The starting design is a 112-residue nanobody modelled against a GNAT acetyltransferase domain protein from an unclassified Curtobacterium.

Target: MDLAEPTDRTLFVEFLTTNRFPFHVSASPTRGAIEKRIDDGAFASPEHAVFRVDVDGALTGIVVLDDLDDDAPMIDIRLAEPSRGNGIGTVLVGALADHVFAAFPDITRIEAQTRDDNVAMRKALARNSWVQEAHYRRTWPVDGGAPRDSVAYGILREDHLSGTTTPFLTDVPRRA

Starting nanobody: EVQLVESGGGLVQAGGSLRLSCVASGIDVALSLMAWYRQPPGNERDWVATILGRHTDYADSVKGRFTVSRDNAKNTLYLQMNSLEPEDTATYYCWDVSKKIWGQGTLVTVSS

The two are predicted to dock like this:
Amino acid sequence: MDLAEPTDRTLFVEFLTTNRFPFHVSASPTRGAIEKRIDDGAFASPEHAVFRVDVDGALTGIVVLDDLDDDAPMIDIRLAEPSRGNGIGTVLVGALADHVFAAFPDITRIEAQTRDDNVAMRKALARNSWVQEAHYRRTWPVDGGAPRDSVAYGILREDHLSGTTTPFLTDVPRRA
Amino acid sequence: EVQLVESGGGLVQAGGSLRLSCVASGIDVALSLMAWYRQPPGNERDWVATILGRHTDYADSVKGRFTVSRDNAKNTLYLQMNSLEPEDTATYYCWDVSKKIWGQGTLVTVSS
Repeated sequence: MDLAEPTDRTLFVEFLTTNRFPFHVSASPTRGAIEKRIDDGAFASPEHAVFRVDVDGALTGIVVLDDLDDDAPMIDIRLAEPSRGNGIGTVLVGALADHVFAAFPDITRIEAQTRDDNVAMRKALARNSWVQEAHYRRTWPVDGGAPRDSVAYGILREDHLSGTTTPFLTDVPRRA
Repeated sequence: EVQLVESGGGLVQAGGSLRLSCVASGIDVALSLMAWYRQPPGNERDWVATILGRHTDYADSVKGRFTVSRDNAKNTLYLQMNSLEPEDTATYYCWDVSKKIWGQGTLVTVSS
């Protein structure tokens, strides 16, 4: 998608305003808020990329990549409500990692963050061999409440390509 | 015209195995987002498995026992079902997610 193009901008805004995203900062974003984010450069190339996910010729989801000028971009996936709970998210995470690693040969890993209670996204990531790398306490803002926890997942290029999981140490073995 | 034709259902004892086939025409299975669903008697259809390219996902109740695959030369989607249990008794459907086309289904009965 190119959000400078009026047709793509309209599709992006309509998707975000006609669906509900209960684990995002704004579960039901307004048109004005989305358009302000677009105008503020939140999705601007070359640092960002926006992909549409089409199923049956209809826009079923949107993917945003952030920090493409970094060697560890962040991914945000949003699916239309009818496309949840049926494995589509899991296979899309896999296909997107294929695409990102092929399209950007210098990227060594991909990162995703989600609320700790977003079980569906956490399962989709884990089923694709992504590793939980962090749990951040009270870092996820929500409207009208205390901040929620977030969790960060990463996938390494070599693990994605080979289907392996490279572990990391979770404890400091001993202080010297 | 898109058509999906399931086959391979039948009666099998608990612990047994079956392989279901879904022969497609009018679509290319290799490029399609495909799924298996099942409908137990008197119940709604339940999701079983999804495949896109080399990527697959399974419902928790069948993970480790069922495997979805395809043969692109035959334009056919498969569901290998192992370690079958009586609760797996259902009519099994293949589903083209993008075209929203169901097959006619194939009945699997698992006896105790």

Both chains are numbered sequentially, without an antibody numbering scheme. All structures and binding effects are computed estimates that await experimental testing.

The binder's CDR2 lies along the target helix bearing Thr90, Val91, Ala95 and Asp98, while framework Trp47 meets the preceding loop at target Asn86 and Gly87. CDR1 and CDR3 face target Val55 and Ile88. Binder Asp57 and Asp60 form salt bridges with target Arg127.

## Design 1

Two CDR2 swaps are made, Thr50 to Trp and His55 to Ile. Thr50 hydrogen-bonds to the backbone of target Asn86, and His55 to target Asp98 and the Gly94 backbone. Modeling suggests a large loss of affinity. No reliable bound structure emerges. Trp may be too bulky here and Ile cannot make histidine's hydrogen bonds, but either could be responsible.

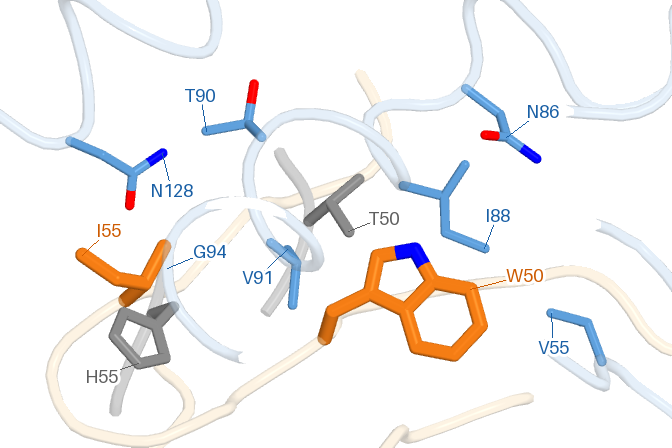
His55 to Ile and Thr50 to Trp near target Asn86, Val91 and Gly94, with old side chains gray, new ones orange and target residues blue. Here and below, any dashes link polar atoms that lie close in one sampled model; the text goes by what most predictions agree on, which may be fewer bonds.

## Design 2

In CDR1, the swaps are Leu31 to Lys and Ser32 to Ala. Neither original residue touches the target consistently. Predicted affinity improves. Both replacements graze target Asp56. Lysine's positive charge may suit that acidic residue, although such faint contacts explain little. This design becomes the incumbent.

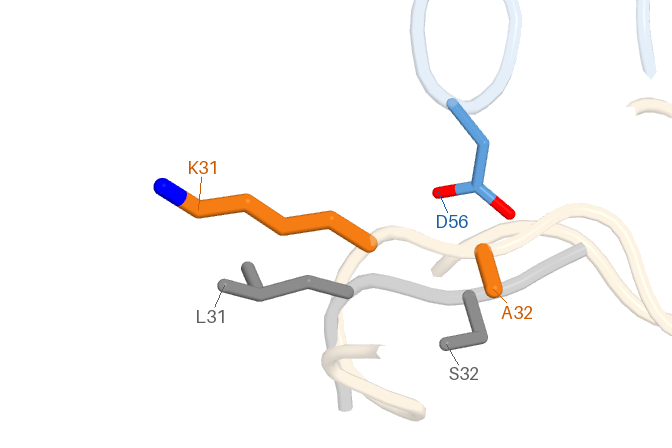
Ser32 to Ala and Leu31 to Lys, shown with target Asp56.

## Design 3

The swaps are Asp57 to Trp in CDR2 and Asp96 to Tyr in CDR3. Asp57 hydrogen-bonds to target Thr90 and pairs with Arg127, while binder Asp96 sits near the like-charged target Asp56. The resulting binder is predicted to grip far less firmly than the incumbent. Its placement is too uncertain to assign contacts. Losing the compact acid at 57 plausibly outweighs any relief of repulsion at 96.

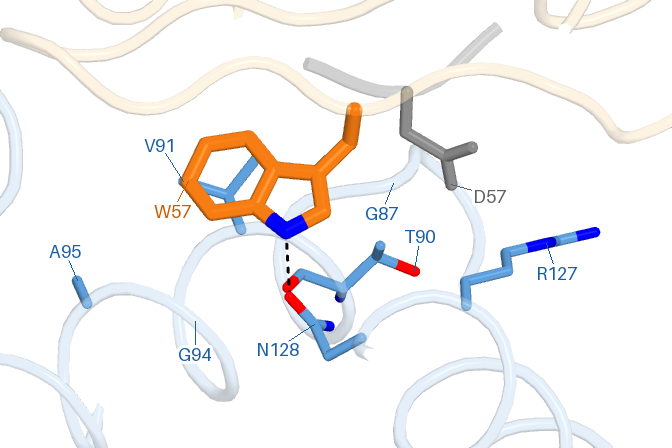
Asp57 to Trp, shown with target Gly87, Thr90 and Arg127.

## Design 4

This design combines Leu52 to Trp in CDR2 with Ser98 to Val in CDR3. Leu52 touches only target Val91. Ser98 contacts target Val55 and Asp56, hydrogen-bonding to the Val55 backbone. The model puts affinity higher than before. Trp52 spans target Val55, Val91, Leu92 and Ala95, while Val98 keeps only nonpolar contact with Val55. The broad indole ring probably buries more hydrophobic surface between strand and helix, though its contribution is not isolated. Both swaps are carried forward.

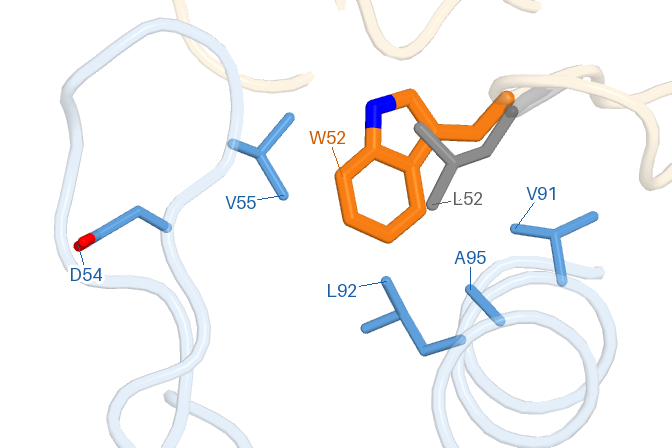
Leu52 to Trp, shown with target Val55, Val91, Leu92 and Ala95.

## Design 5

The binder takes Lys31 to Arg and Lys99 to Arg. Lys31 brushes target Val55 and Asp56, and Lys99 forms a salt bridge with Asp56. The computed verdict is roughly neutral for binding. The arginines reproduce these contacts, suggesting that either basic side chain serves. Binder Asp96 no longer lies close to target Asp56, without evident benefit. The incumbent stays.

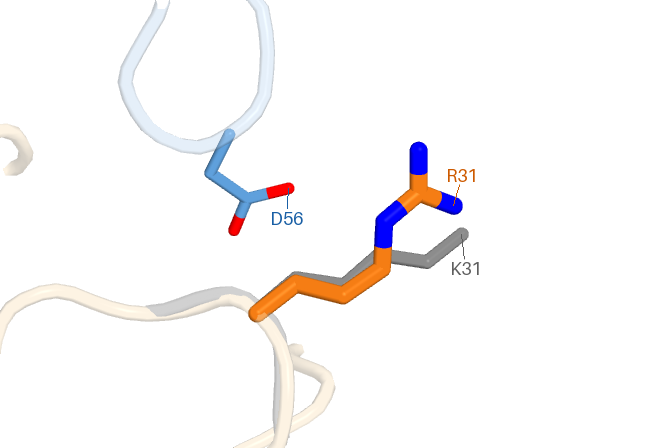
Lys31 to Arg, shown with target Asp56.

## Design 6

The swaps are Asp28 to Pro, Ala30 to Glu, Lys31 to Ile and Trp52 to Leu. Binder residues 28 and 30 make no lasting contact, Lys31 skims the target, and Trp52 covers the hydrophobic patch. The change is predicted to hurt binding. Leu52 reaches only target Val91, Ile31 grazes target Asp56, and positions 28 and 30 remain uninvolved. Reduced coverage is the likeliest cause, despite a regained hydrogen bond from binder Arg54 to target His160.

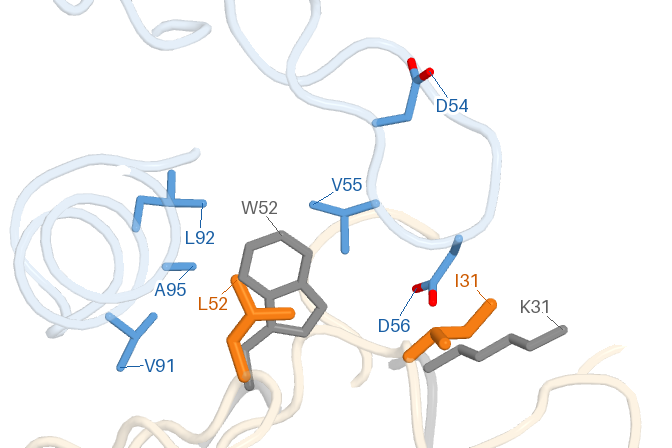
Trp52 to Leu and Lys31 to Ile, shown with target Val55, Asp56, Val91 and Leu92.

## Design 7

This design carries Thr50 to Asn, Trp52 to Leu, Asp57 to Tyr and Val97 to Pro. The original CDR2 residues line the target from Asn86 to Ala95, and Val97 rests against target Ile88. Modeling indicates that the binder loses much of its affinity. It finds no dependable position on the target. Several central contacts are disturbed together, and proline may distort CDR3, so no single cause can be assigned.

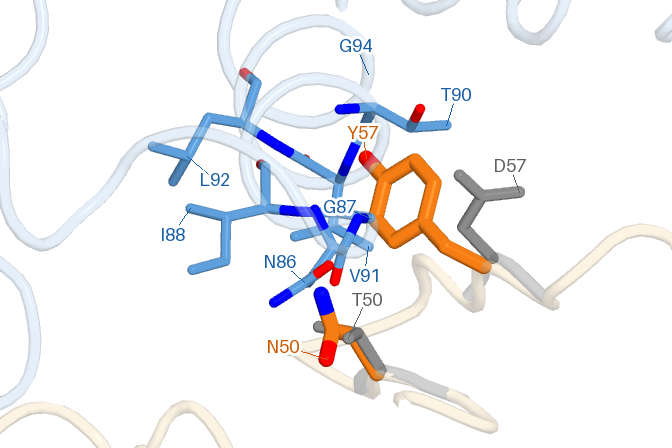
Asp57 to Tyr and Thr50 to Asn, overlaid on the incumbent's pose near target Asn86, Gly87, Thr90 and Val91.

## Design 8

Ala30 to Glu is paired with Lys99 to Arg. Ala30 has no regular partner, whereas Lys99 pairs with target Asp56. Predicted affinity is essentially unaltered. Glu30 stays clear of the target, Arg99 preserves the salt bridge, and binder Asp96 is again farther from Asp56. Both swaps appear tolerated, but neither is kept.

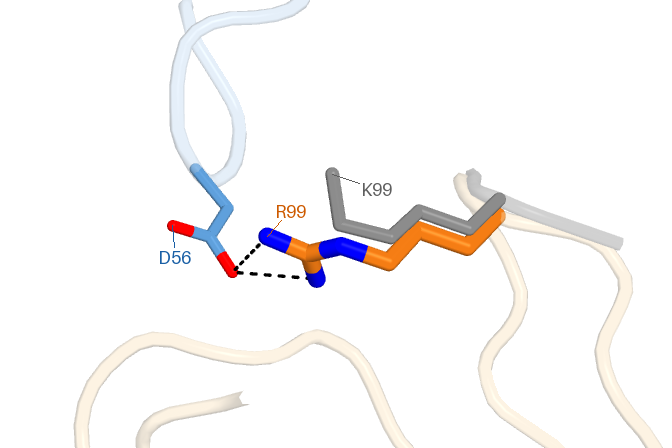
Lys99 to Arg, shown with target Asp56.

## Design 9

CDR2 receives Thr56 to Tyr and Asp57 to Glu. Thr56 lightly touches target Thr90 and Val91, while Asp57 bonds with Thr90 and Arg127. These swaps yield a binder expected to hold the target less firmly. Tyr56 adds no contact. Glu57 keeps the salt bridge but loses the hydrogen bond to Thr90, suggesting that side-chain length matters as well as charge.

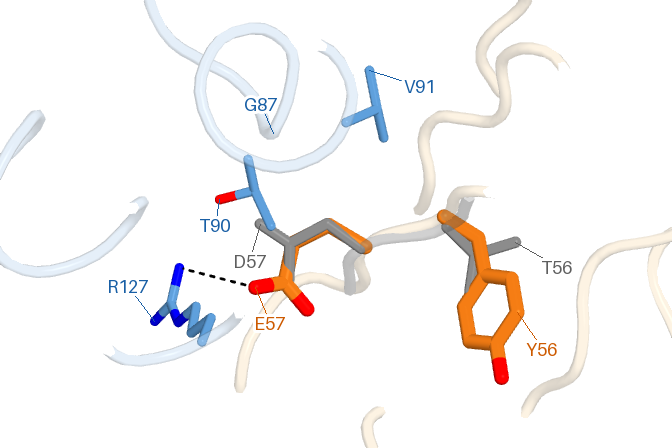
Asp57 to Glu and Thr56 to Tyr, shown with target Thr90, Val91 and Arg127.

## Design 10

The swaps are Ala30 to Glu, Gly53 to Leu, Val97 to Thr and Val98 to Ile. Ala30 and Gly53 lack stable contacts, while Val97 and Val98 meet target Ile88 and Val55, respectively. The model suggests that affinity rises. Thr97 and Ile98 keep those partners, Leu53 brushes target Ala95, and Glu30 remains free. Extra nonpolar bulk at 53 and 98 may help, but the contacts do not clearly explain the gain. All four swaps enter the incumbent.

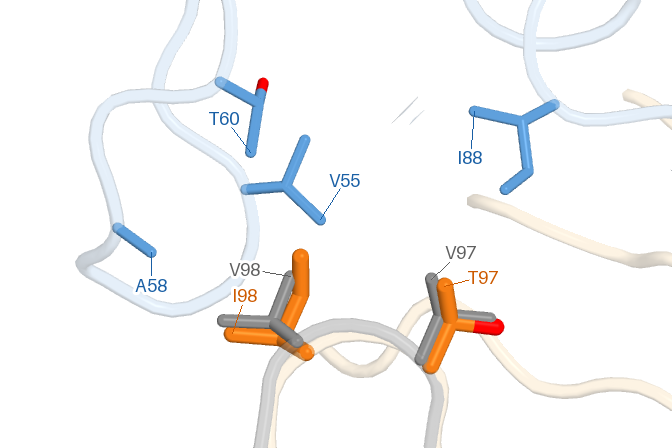
Val98 to Ile and Val97 to Thr, shown with target Val55, Ala58, Thr60 and Ile88.

## Design 11

CDR1 takes Lys31 to Ile and Leu33 to Ile. Lys31 grazes target Asp56, and Leu33 lies against target Val55 and Ile88. The variant is predicted to destabilize binding. Ile33 loses Ile88, perhaps because its earlier branching shortens its reach. Ile31 presses a nonpolar group against Asp56. Either could contribute, and a restored salt bridge from binder Lys99 to Asp56 does not compensate.

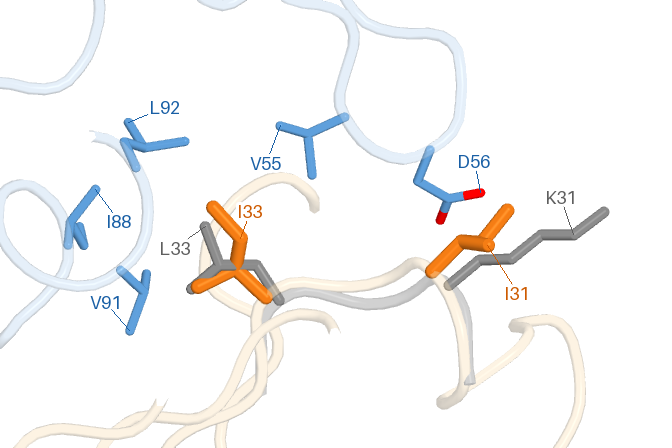
Leu33 to Ile and Lys31 to Ile, shown with target Val55, Asp56 and Ile88.

## Design 12

The swaps are Leu33 to Tyr and, in CDR2, Tyr58 to Asn. Leu33 bridges target Val55 and Ile88, while Tyr58 only skirts target Arg127. The change is computed to hurt binding severely. No trustworthy binding arrangement is found. Tyrosine may overfill the space that leucine occupies, although an effect of Asn58 cannot be excluded.

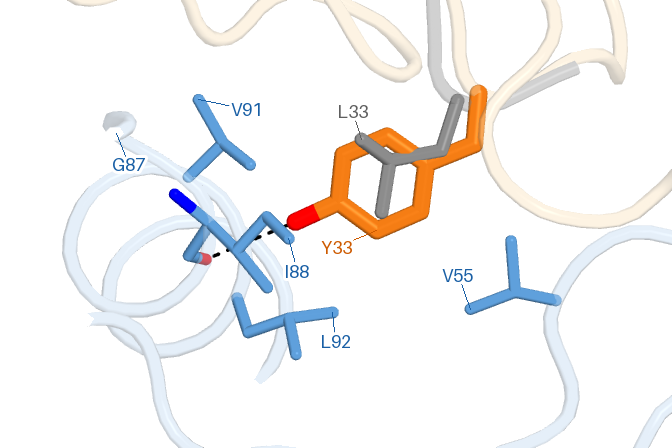
Leu33 to Tyr, shown with target Val55, Ile88 and Val91.

## Design 13

Arg54 to Trp in CDR2 accompanies Asp96 to Gln. Arg54 forms a salt bridge with target Asp98, and Asp96 lies near target Asp56. Modeling suggests that the binder loses affinity. Trp54 finds no steady partner. Gln96 and the backbone of binder Leu33 hydrogen-bond to Asp56, but framework Tyr37 loses its bond to target Asn86. The lost salt bridge probably costs more than the new bonds return.

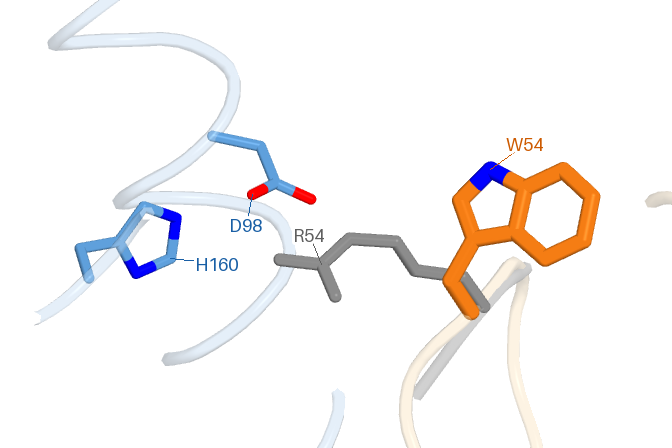
Arg54 to Trp, shown with target Asp98 and His160.

## Design 14

This design makes the swaps Tyr58 to Ser and Thr97 to Asn. Tyr58 has marginal contact with target Arg127, and Thr97 sits against target Ile88. Predicted affinity is compromised. Ser58 remains peripheral, while Asn97 leaves Ile88 to hydrogen-bond with target Asp56. Binder Ile98 also shifts from target Val55 to Asp56, and binder Tyr37 releases target Asn86. Trading nonpolar contacts for polar ones appears unfavorable here.

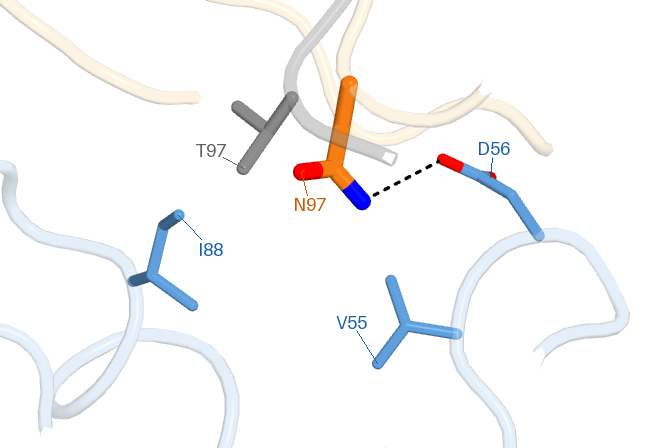
Thr97 to Asn, shown with target Val55, Asp56 and Ile88.

## Design 15

The swaps are Trp52 to Leu and, in CDR3, Lys100 to Glu. Trp52 covers the hydrophobic patch, while Lys100 just reaches target Pro82. The resulting binder is predicted to grip less firmly than the incumbent. Leu52 retains target Val91 and Leu92 but loses Val55 and Ala95, and Glu100 makes no consistent contact. The smaller side chain at 52 again seems the likelier cause, though the charge reversal may contribute.

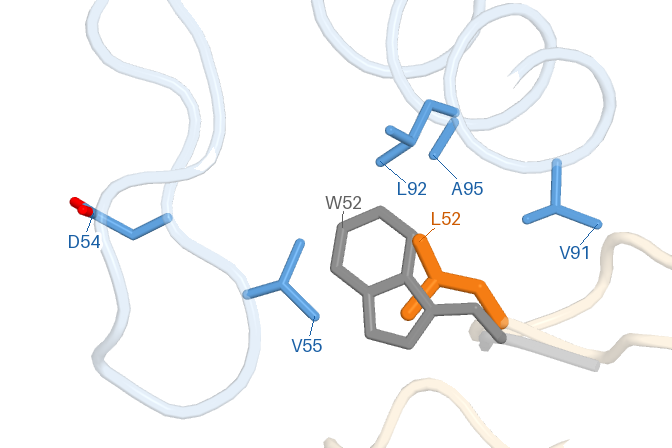
Trp52 to Leu, shown with target Val55, Val91, Leu92 and Ala95.

## What the predictions favor

Design 10 is the best overall, with a confidently modelled interface and far stronger predicted binding than the start. It carries Ala30 to Glu, Leu31 to Lys, Ser32 to Ala, Leu52 to Trp, Gly53 to Leu, Val97 to Thr and Ser98 to Ile.

Final nanobody: EVQLVESGGGLVQAGGSLRLSCVASGIDVEKALMAWYRQPPGNERDWVATIWLRHTDYADSVKGRFTVSRDNAKNTLYLQMNSLEPEDTATYYCWDTIKKIWGQGTLVTVSS

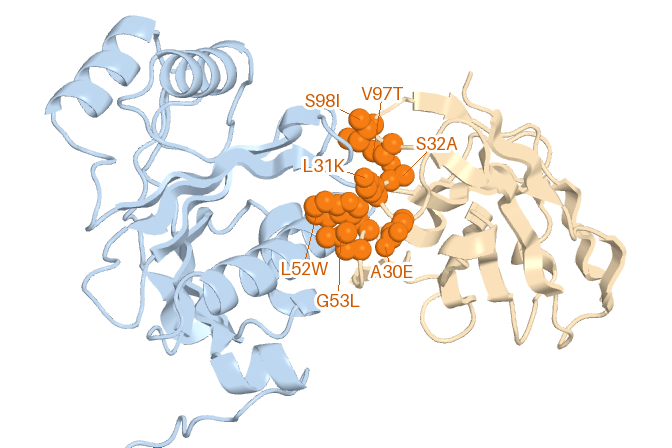
The final complex, with the target pale blue, the binder pale orange and side chains that differ from the start as orange spheres.

Because every design combines swaps, individual preferences remain inferences. The predictions favor close nonpolar coverage of target Val55, Ile88, Val91, Leu92 and Ala95. On the binder, this means a broad aromatic at 52, leucine at 33, a small branched residue at 97 and an aliphatic one at 98.

Around that patch, they favor retaining the binder's polar anchors: Thr50, with Tyr37 and Trp47, at target Asn86; Arg54 and His55 at target Asp98; and the short acid Asp57 at target Thr90 and Arg127. Lysine and arginine appear interchangeable at binder positions 31 and 99, near target Asp56.

The predictions argue against aromatics at binder positions 33, 50, 54 and 57, shrinking Trp52, and gaining hydrogen bonds to target Asp56 at the expense of established contacts.